# Changing a nanobody against an allophanate hydrolase-related protein

The target was an allophanate hydrolase-related protein from Propionibacteriaceae.

Target sequence: MGETSPDVEVAVVGAHLSGMPLNHQLVEAEASLVVRSHTAPRYRLFDLGLEPARPGLVRDVANGTVIEVEVWALSEAAFGRFVNLLASPLAMGHIELTDGRWVNGFVCEPYALGSATDISSCGGWRRYVSQGAVHK

Starting nanobody, numbered sequentially along the chain: QVQLQESGGGLVQAGGSLRLSCAASGSTISDNAVTWYRQAPGKQREWVATMLPSGETLYASSVEGRFTLSRDNAKNTVYLQMNSLKPEDTAVYYCNLHIGTYSYWGQGTQVTVSS

The two are predicted to dock like this:
């Protein structure tokens, strides 16, 4: 094998974060963590009220904030399979990171926001979930 | 085929300077974001600085004011000038070229700052 295929990078914001219930899907796909990072200050995060629990990430230039992400690298083939696991209202888009890069990442279709809770003030899904049992 | 070659690492006394180079082949460096990361043993990989295609530069707070990016388009190379080096800057430094959604990495160059 004389060539190595380039990695494709994906920013994850919810159930696929390290320590979260679906992170194993990335590990099983032989993905590797590139960096723990944040979005540019132009994003809002919503609890979509779905089962299993998942957030929706939305770009909002005027009213956005910084949201915690992890950037993971995987092969093209693994990325394709990973994308096929997505279900509405999540879609693959591009996310602006604080380091100036735009990377693949899960975004949310607008129809799901009407019943969703804005959780942007928590700064990220991991922090939000850790507060859920005692959130008052 | 896109390839990146880092160079310029080495051993330096605290307060000293080094200039790292990231030379690309198989792609035009000015069309793409070029990012430096570093990783010390036992630590998470850390973002250092990014040169955007526009020429705009972004820096992590830990290096801002001490490190400067520059670009020589004729040589297809990005430089990281590292001044006022501290022992905390000791790490392997990696160059990353981001083309669309694909990521290309160099092999890394060691920087060691002795006190």
């Amino acid at each position: 094998m004389g060539e190595t295929s380039p990695d494709v990078e994906v920013a994850v914001v919810g159930a696929h974060l390290s320590g979260m219930p679906l992170n194993h899907q990335l590990v099983e796909a032989e993905a590797s963590l590139v960096v723990r990072s944040h979005t540019a200050p132009r994003y809002r995060l919503f609890d979509l009220g779905l089962e299993p629990a998942r957030p929706g990430l939305v770009r909002d230039v005027a009213n956005g904030t910084v949201i915690e992400v992890e950037v993971w690298a995987l092969s093209e083939a693994a990325f394709g399979r990973f994308v096929n696991l997505l279900a509405s209202p999540l879609a693959m888009g591009h996310i602006e990171l604080t380091d100036g890069r735009w990377v693949n990442g899960f975004v949310c279709e607008p129809y799901a926001l009407g019943s969703a809770t804005d959780i942007s003030s928590c700064g990220g899904w991991r922090r939000y979930v850790s507060q859920g049992a005692v959130h008052k | 085929q896109v390839q990146l070659q880092e160079s310029g690492g080495g051993l330096v006394q605290a307060g000293g300077s080094l200039r790292l180079s990231c030379a690309a082949s198989g792609s035009t460096i000015s069309d793409n974001a070029v990012t430096w990361y570093r990783q010390a043993p036992g630590k998470q990989r850390e973002w250092v600085a990014t040169m955007l295609p526009s020429g705009e530069t972004l820096y992590a707070s830990s290096v801002e004011g001490r490190f400067t990016l520059s670009r020589d388009n004729a040589k297809n190379t990005v430089y990281l000038q590292m001044n006022s080096l501290k022992p905390e800057d000791t790490a392997v430094y990696y160059c990353n070229l981001h083309i669309g959604t694909y990521s290309y990495w160099g092999q890394g160059t060691q920087v060691t700052v002795s006190s």

The structures and binding outcomes that follow all came from computer prediction, with nothing measured at the bench.

## T101M

We begin in the binder's CDR3 with T101M, which improved predicted binding over the starting design. Threonine had rested against target H94 and N104. Methionine kept both and also reached target W102 and V103, plausibly because its long, flexible, nonpolar chain could spread along that strand. Elsewhere, binder S103 settled against target D7, while binder L52 eased away from target G100. This mutant became the working design.

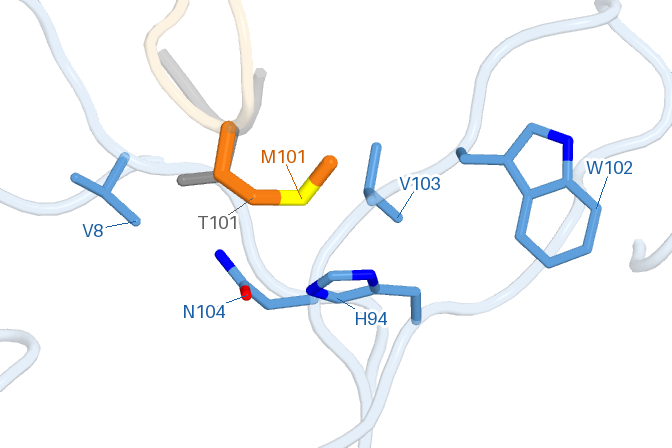
T101M beside target V8, H94, W102, V103 and N104, with the old side chain gray, the new one orange and target residues blue. Here and below, any dashes link polar atoms that lie close in one sampled model; the discussion ignores those that don't recur across predictions.

## S103A

The S103A mutant, also in CDR3, was predicted to bind less avidly than the working design. Serine had made a backbone-to-backbone hydrogen bond with target D7 and a hydrogen bond to target E9, lying close against both. Alanine kept the backbone bond and still touched E9, but lost the bond to E9 and the packing against D7. The missing hydroxyl was the likely cost, so serine stayed.

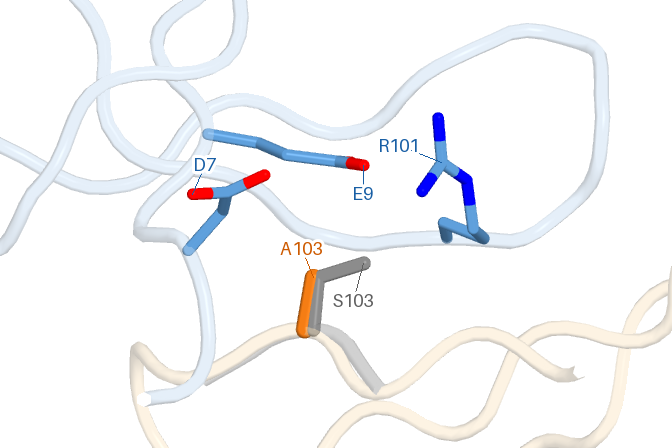
S103A with target D7, E9 and R101.

## M101V

With M101V, the modelled association was disfavored relative to the working design. Methionine had spanned target H94, W102, V103 and N104, whereas valine reached only N104, and binder S103 lost its packing against target D7. Valine is nonpolar, but short and branched like the original threonine. That suggested this site rewarded reach, and we kept methionine.

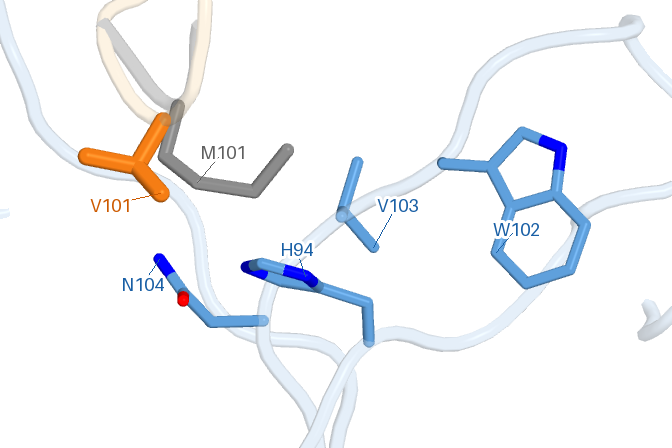
M101V with target H94, W102, V103 and N104.

## T50H+H98P+S103R

Combining T50H in CDR2 with H98P+S103R in CDR3 sharply weakened predicted binding relative to the working design. No reliable binding arrangement emerged, so we could read only the old contacts. Binder T50 had hydrogen-bonded to the backbone of target D99, binder H98 to target R101 and the backbone of target W102, and binder S103 to target D7 and E9. With all of these positions altered together, no single change could be blamed, and none was kept.

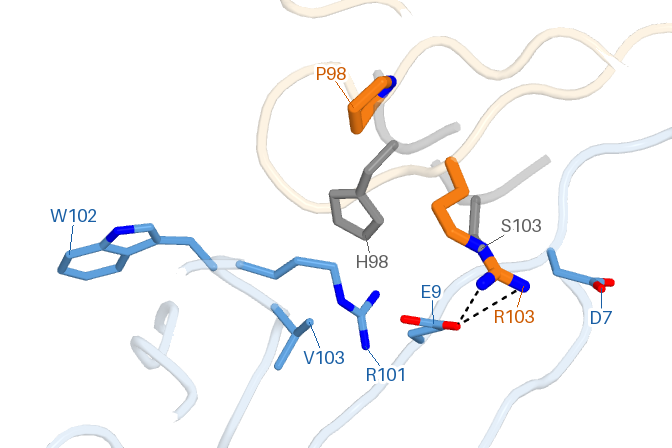
The S103R and H98P changes with target D7, E9, R101, W102 and V103.

## T35A+N96F+Y102F

The T35A+N96F+Y102F mutant was expected to bind less avidly than the working design. The binder shifted on the target. In CDR1, T35 had only grazed target R101, and alanine now met target D99. In CDR3, N96 had brushed target E9 and R101, and phenylalanine lay against D99 and R101. Binder Y102 had touched target P6, V8 and E76 and hydrogen-bonded to E76, whereas phenylalanine, lacking the hydroxyl, made no lasting contact.

The framework found new contacts, including a hydrogen bond from binder Y37 to target S37. But Y37 lost its bond to target R101, and binder W47 and T50 let go of target D99. We could not tell which change drove the shift, and the working design stood.

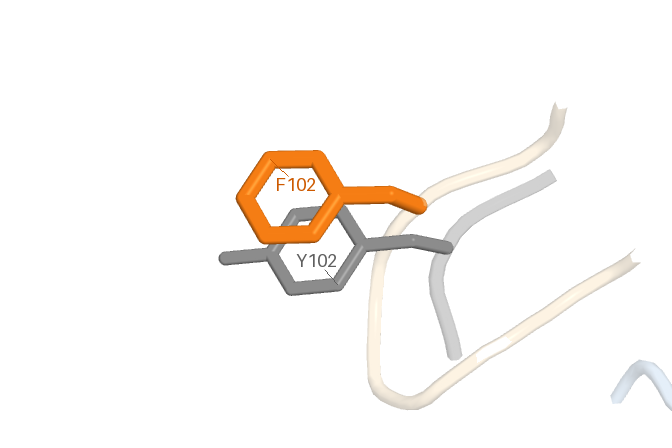
Y102F, with the old binder laid onto the new pose and no target residue near enough to draw.

## L52F+N96G+S103D

For the binder carrying L52F+N96G+S103D, the computed association was strongly disfavored relative to the working design. The model could not place it with any certainty. L52, in CDR2, had only skimmed target G100, and N96 had been similarly marginal. The serine at 103 had been closely engaged, and aspartate would bring a negative charge next to target D7 and E9. Repulsion was a reasonable suspicion, though this mutant could not isolate it. We kept none of the changes.

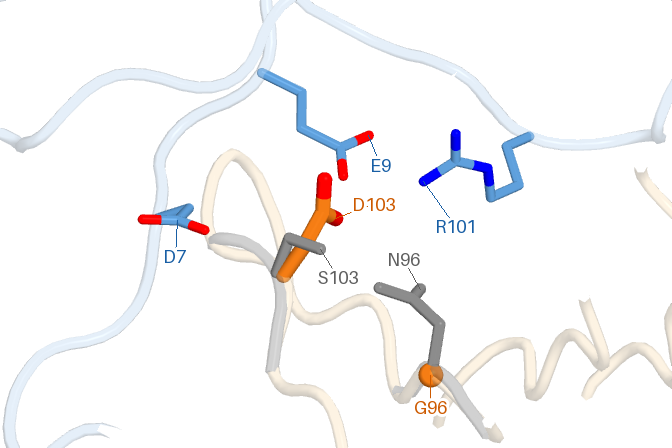
S103D and N96G near target D7, E9 and R101, with the mutant laid onto the earlier design's pose.

## N96H

On its own, N96H weakened predicted binding relative to the working design. Where asparagine had made glancing contact, histidine hydrogen-bonded to target E9 and leaned on target R101. Binder L52 also regained target G100, and binder H98 reached target V103. However, binder M101 lost target W102, and binder S103 lost its packing against target D7. Those losses may have outweighed the gains, although the contacts alone did not settle it. Asparagine stayed.

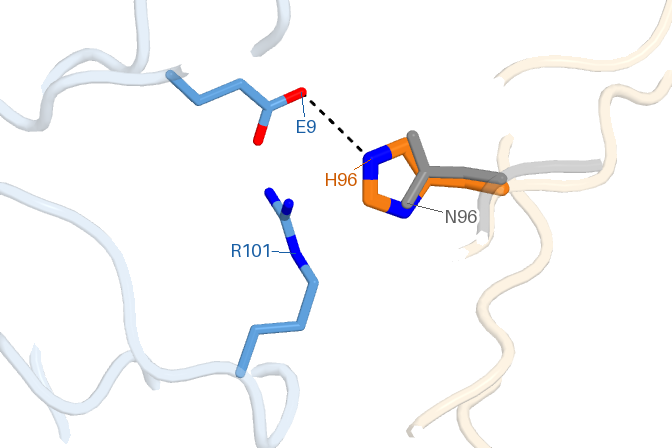
N96H with target E9 and R101.

## T50V+L58S+S103D

The T50V+L58S+S103D mutant was predicted to bind far less avidly than the working design. It had no dependable position on the target. In CDR2, valine removed the hydroxyl of T50, which had bonded to the backbone of target D99, and serine shortened L58, which had lightly touched target D99 and G100. Aspartate at 103 again appeared alongside other changes, so its share remained uncertain. The working design was unchanged.

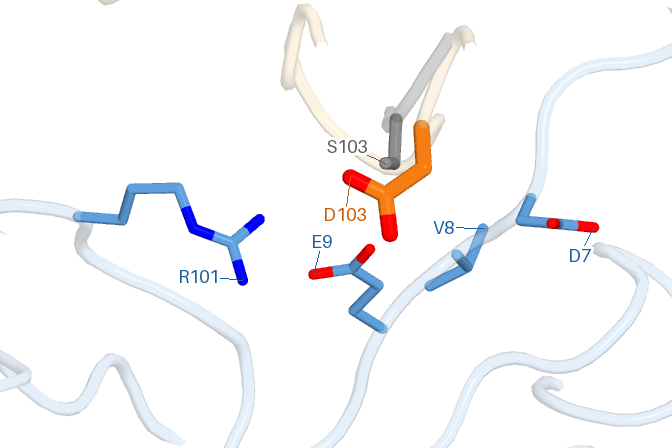
S103D near target D7, V8, E9 and R101, with the mutant laid onto the earlier design's pose.

## S103D

With S103D alone, the predicted association was strongly disfavored relative to the working design. Serine's bonds to target D7 and E9 gave way to a complex the model could not resolve. Here we had the change in isolation, and the natural inference was that a carboxylate was unwelcome beside those acidic residues. It could have accounted for both earlier mutants containing it, without showing their other changes to be harmless. We retained serine.

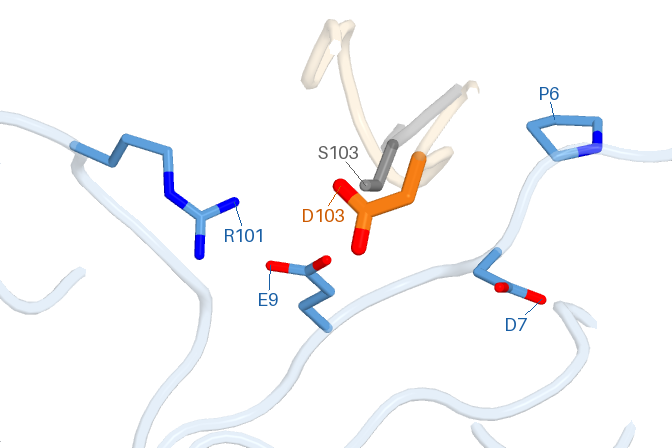
S103D near target P6, D7, E9 and R101, with the mutant laid onto the earlier design's pose.

## H98D

H98D greatly weakened computed binding relative to the working design. Histidine had hydrogen-bonded to target R101 and the backbone of target W102, and with aspartate no trustworthy complex formed. You might have expected an acid to pair with that arginine. But aspartate is shorter, cannot normally donate a hydrogen bond from its side chain, and would sit near target E9, any of which might have mattered. The change was dropped.

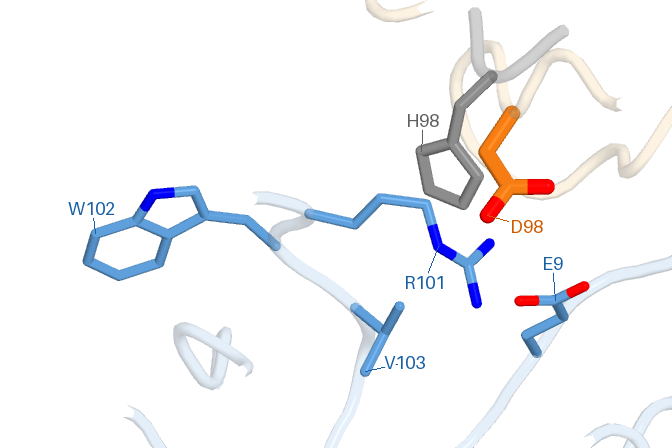
H98D near target E9, R101, W102 and V103, with the mutant laid onto the earlier design's pose.

## H98Q

The H98Q mutant was predicted to bind more avidly than the working design. Glutamine kept histidine's hydrogen bond to the backbone of target W102, though not the one to target R101, and binder Q1 picked up a contact with target E3. These contacts did not clearly explain the gain. Perhaps a flexible, neutral amide, able to donate and accept hydrogen bonds, met the strand more comfortably. H98Q joined T101M in the working design.

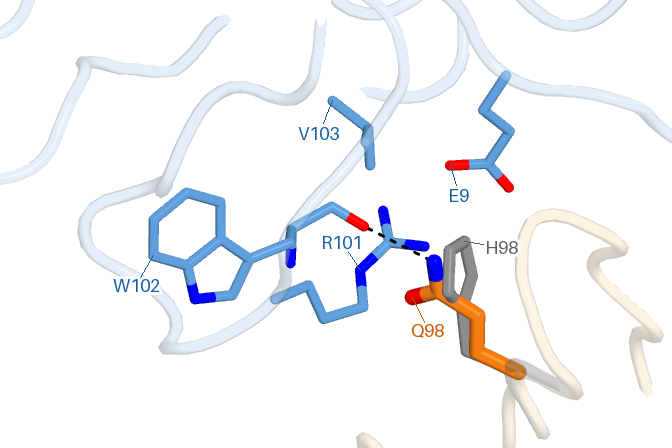
H98Q with target E9, R101, W102 and V103.

## Y102W

For the binder carrying Y102W, the modelled association was on par with the working design. Tryptophan gave up tyrosine's contact with target V8, but still lay against target P6 and E76 and hydrogen-bonded to E76, which sits in a helix. Both side chains offer an aromatic face and a hydrogen-bond donor, which probably made them interchangeable here. Tyrosine remained in the working design.

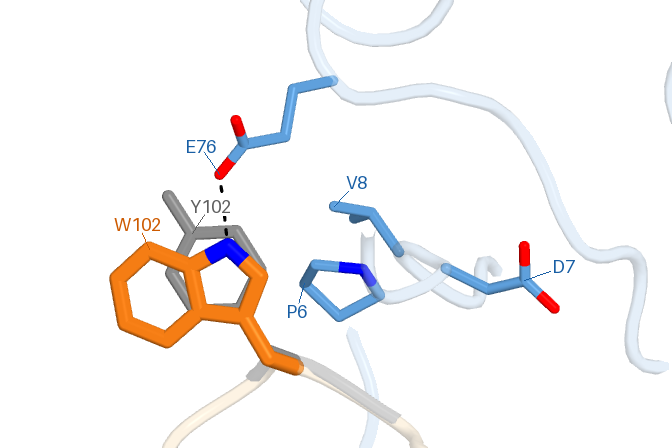
Y102W with target P6, D7, V8 and E76.

## L58I

L58I left predicted binding essentially unchanged relative to the working design. Leucine had just grazed target D99 and G100, while isoleucine sat more firmly against D99. Moving the branch of a nonpolar side chain at this lightly engaged position apparently mattered little, and we stayed with leucine.

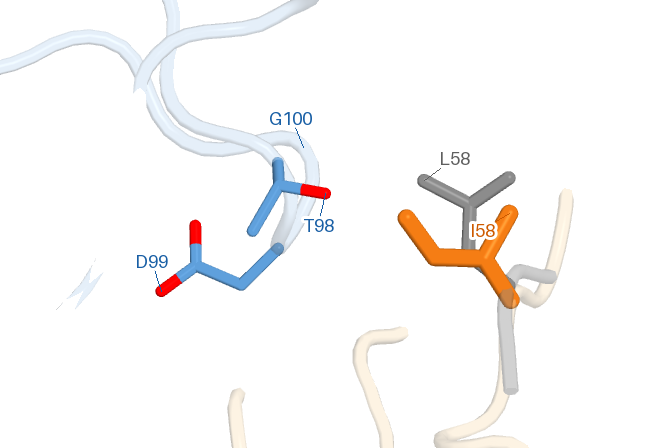
L58I with target T98, D99 and G100.

## S103G

The S103G mutant was expected to bind less avidly than the working design. Glycine preserved the backbone hydrogen bond with target D7, but lost serine's packing there and all contact with target E9. As with alanine, the backbone pairing survived while the prediction fell, again pointing to the hydroxyl. Glycine may also have loosened the loop. Serine stayed.

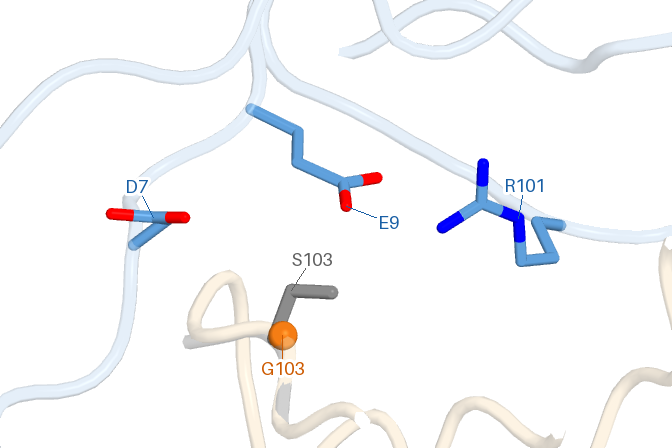
S103G with target D7, E9 and R101.

## Q98R

With Q98R, the computed association was heavily disfavored relative to the working design. Glutamine had bonded to the backbone of target W102, but the arginine mutant found no convincing placement. A long, positive side chain could have crowded the site or repelled target R101. Since aspartate had also fared badly, the position seemed to prefer a neutral polar residue, and we kept glutamine.

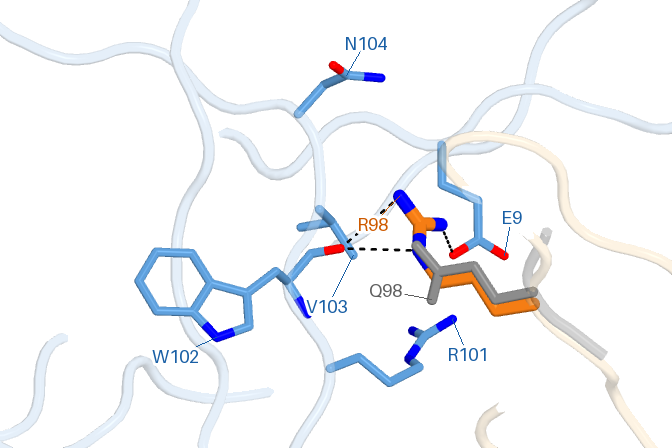
Q98R with target E9, R101, W102, V103 and N104.

## A33T+N96L+Y102W

A33T+N96L+Y102W improved predicted binding relative to the working design. In CDR1, A33 had made no lasting contact, and threonine now brushed target R101. At 96, leucine replaced asparagine's glancing contacts with firmer packing against R101, plausibly along the nonpolar part of the arginine. Binder W102 touched target P6 and E76 and kept the hydrogen bond to E76, while binder Q1 lost target E3.

Y102W alone had made little difference, so the gain probably involved A33T, N96L or the combination. Contact with R101 could not be the whole explanation, because histidine at 96 had made it too. All three changes were carried forward.

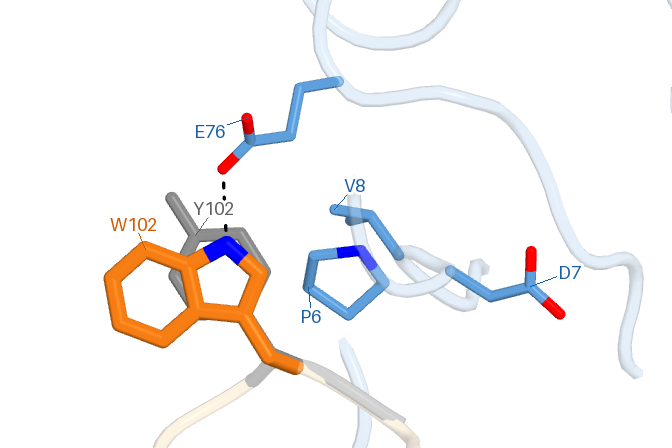
Y102W with target P6, D7, V8 and E76.

## What this target wants from a binder

The best design carried A33T+N96L+H98Q+T101M+Y102W. It had a confidently modelled interface and was predicted to bind far better than the starting nanobody.

Final sequence: QVQLQESGGGLVQAGGSLRLSCAASGSTISDNTVTWYRQAPGKQREWVATMLPSGETLYASSVEGRFTLSRDNAKNTVYLQMNSLKPEDTAVYYCLLQIGMWSYWGQGTQVTVSS

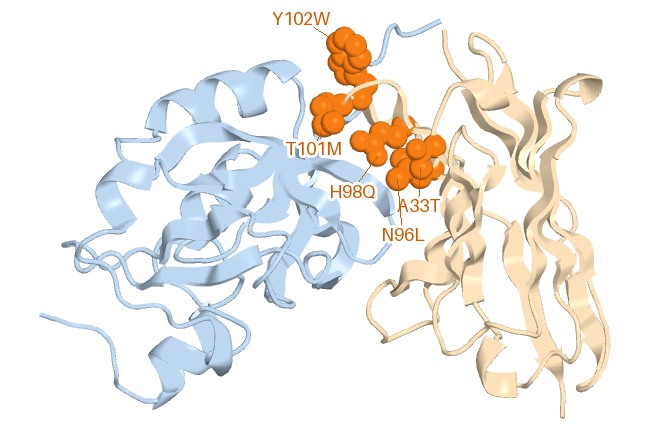
The final complex, with the target pale blue, the binder pale orange and the side chains that differ from the start as orange spheres.

In CDR3, the predictions favored a neutral hydrogen-bonding residue at binder position 98, preferably glutamine, which in the final model bonded to both target R101 and the backbone of target W102. They favored methionine's reach at binder 101, across target H94 and W102 through N104. At binder 102, tyrosine or tryptophan supplied a ring against target P6 and a donor for target E76. At 103, serine suited target D7 and E9. Leucine at 96 and threonine at 33 were supported only in combination.

The rest of the modelled interface came from residues present from the start. Binder Y37, W47 and T50 gathered around target D99, with Y37 also engaging target V35 and R101. Binder Q44 bonded to target R36, binder Y104 met target P6, and binder W105 met target V34. None was changed alone, so their individual needs remained untested.

The predictions argued most strongly against aspartate at binder 103 and against aspartate or arginine at 98. They also disfavored removing the hydroxyl at 103, shortening 101 to valine, and placing histidine at 96.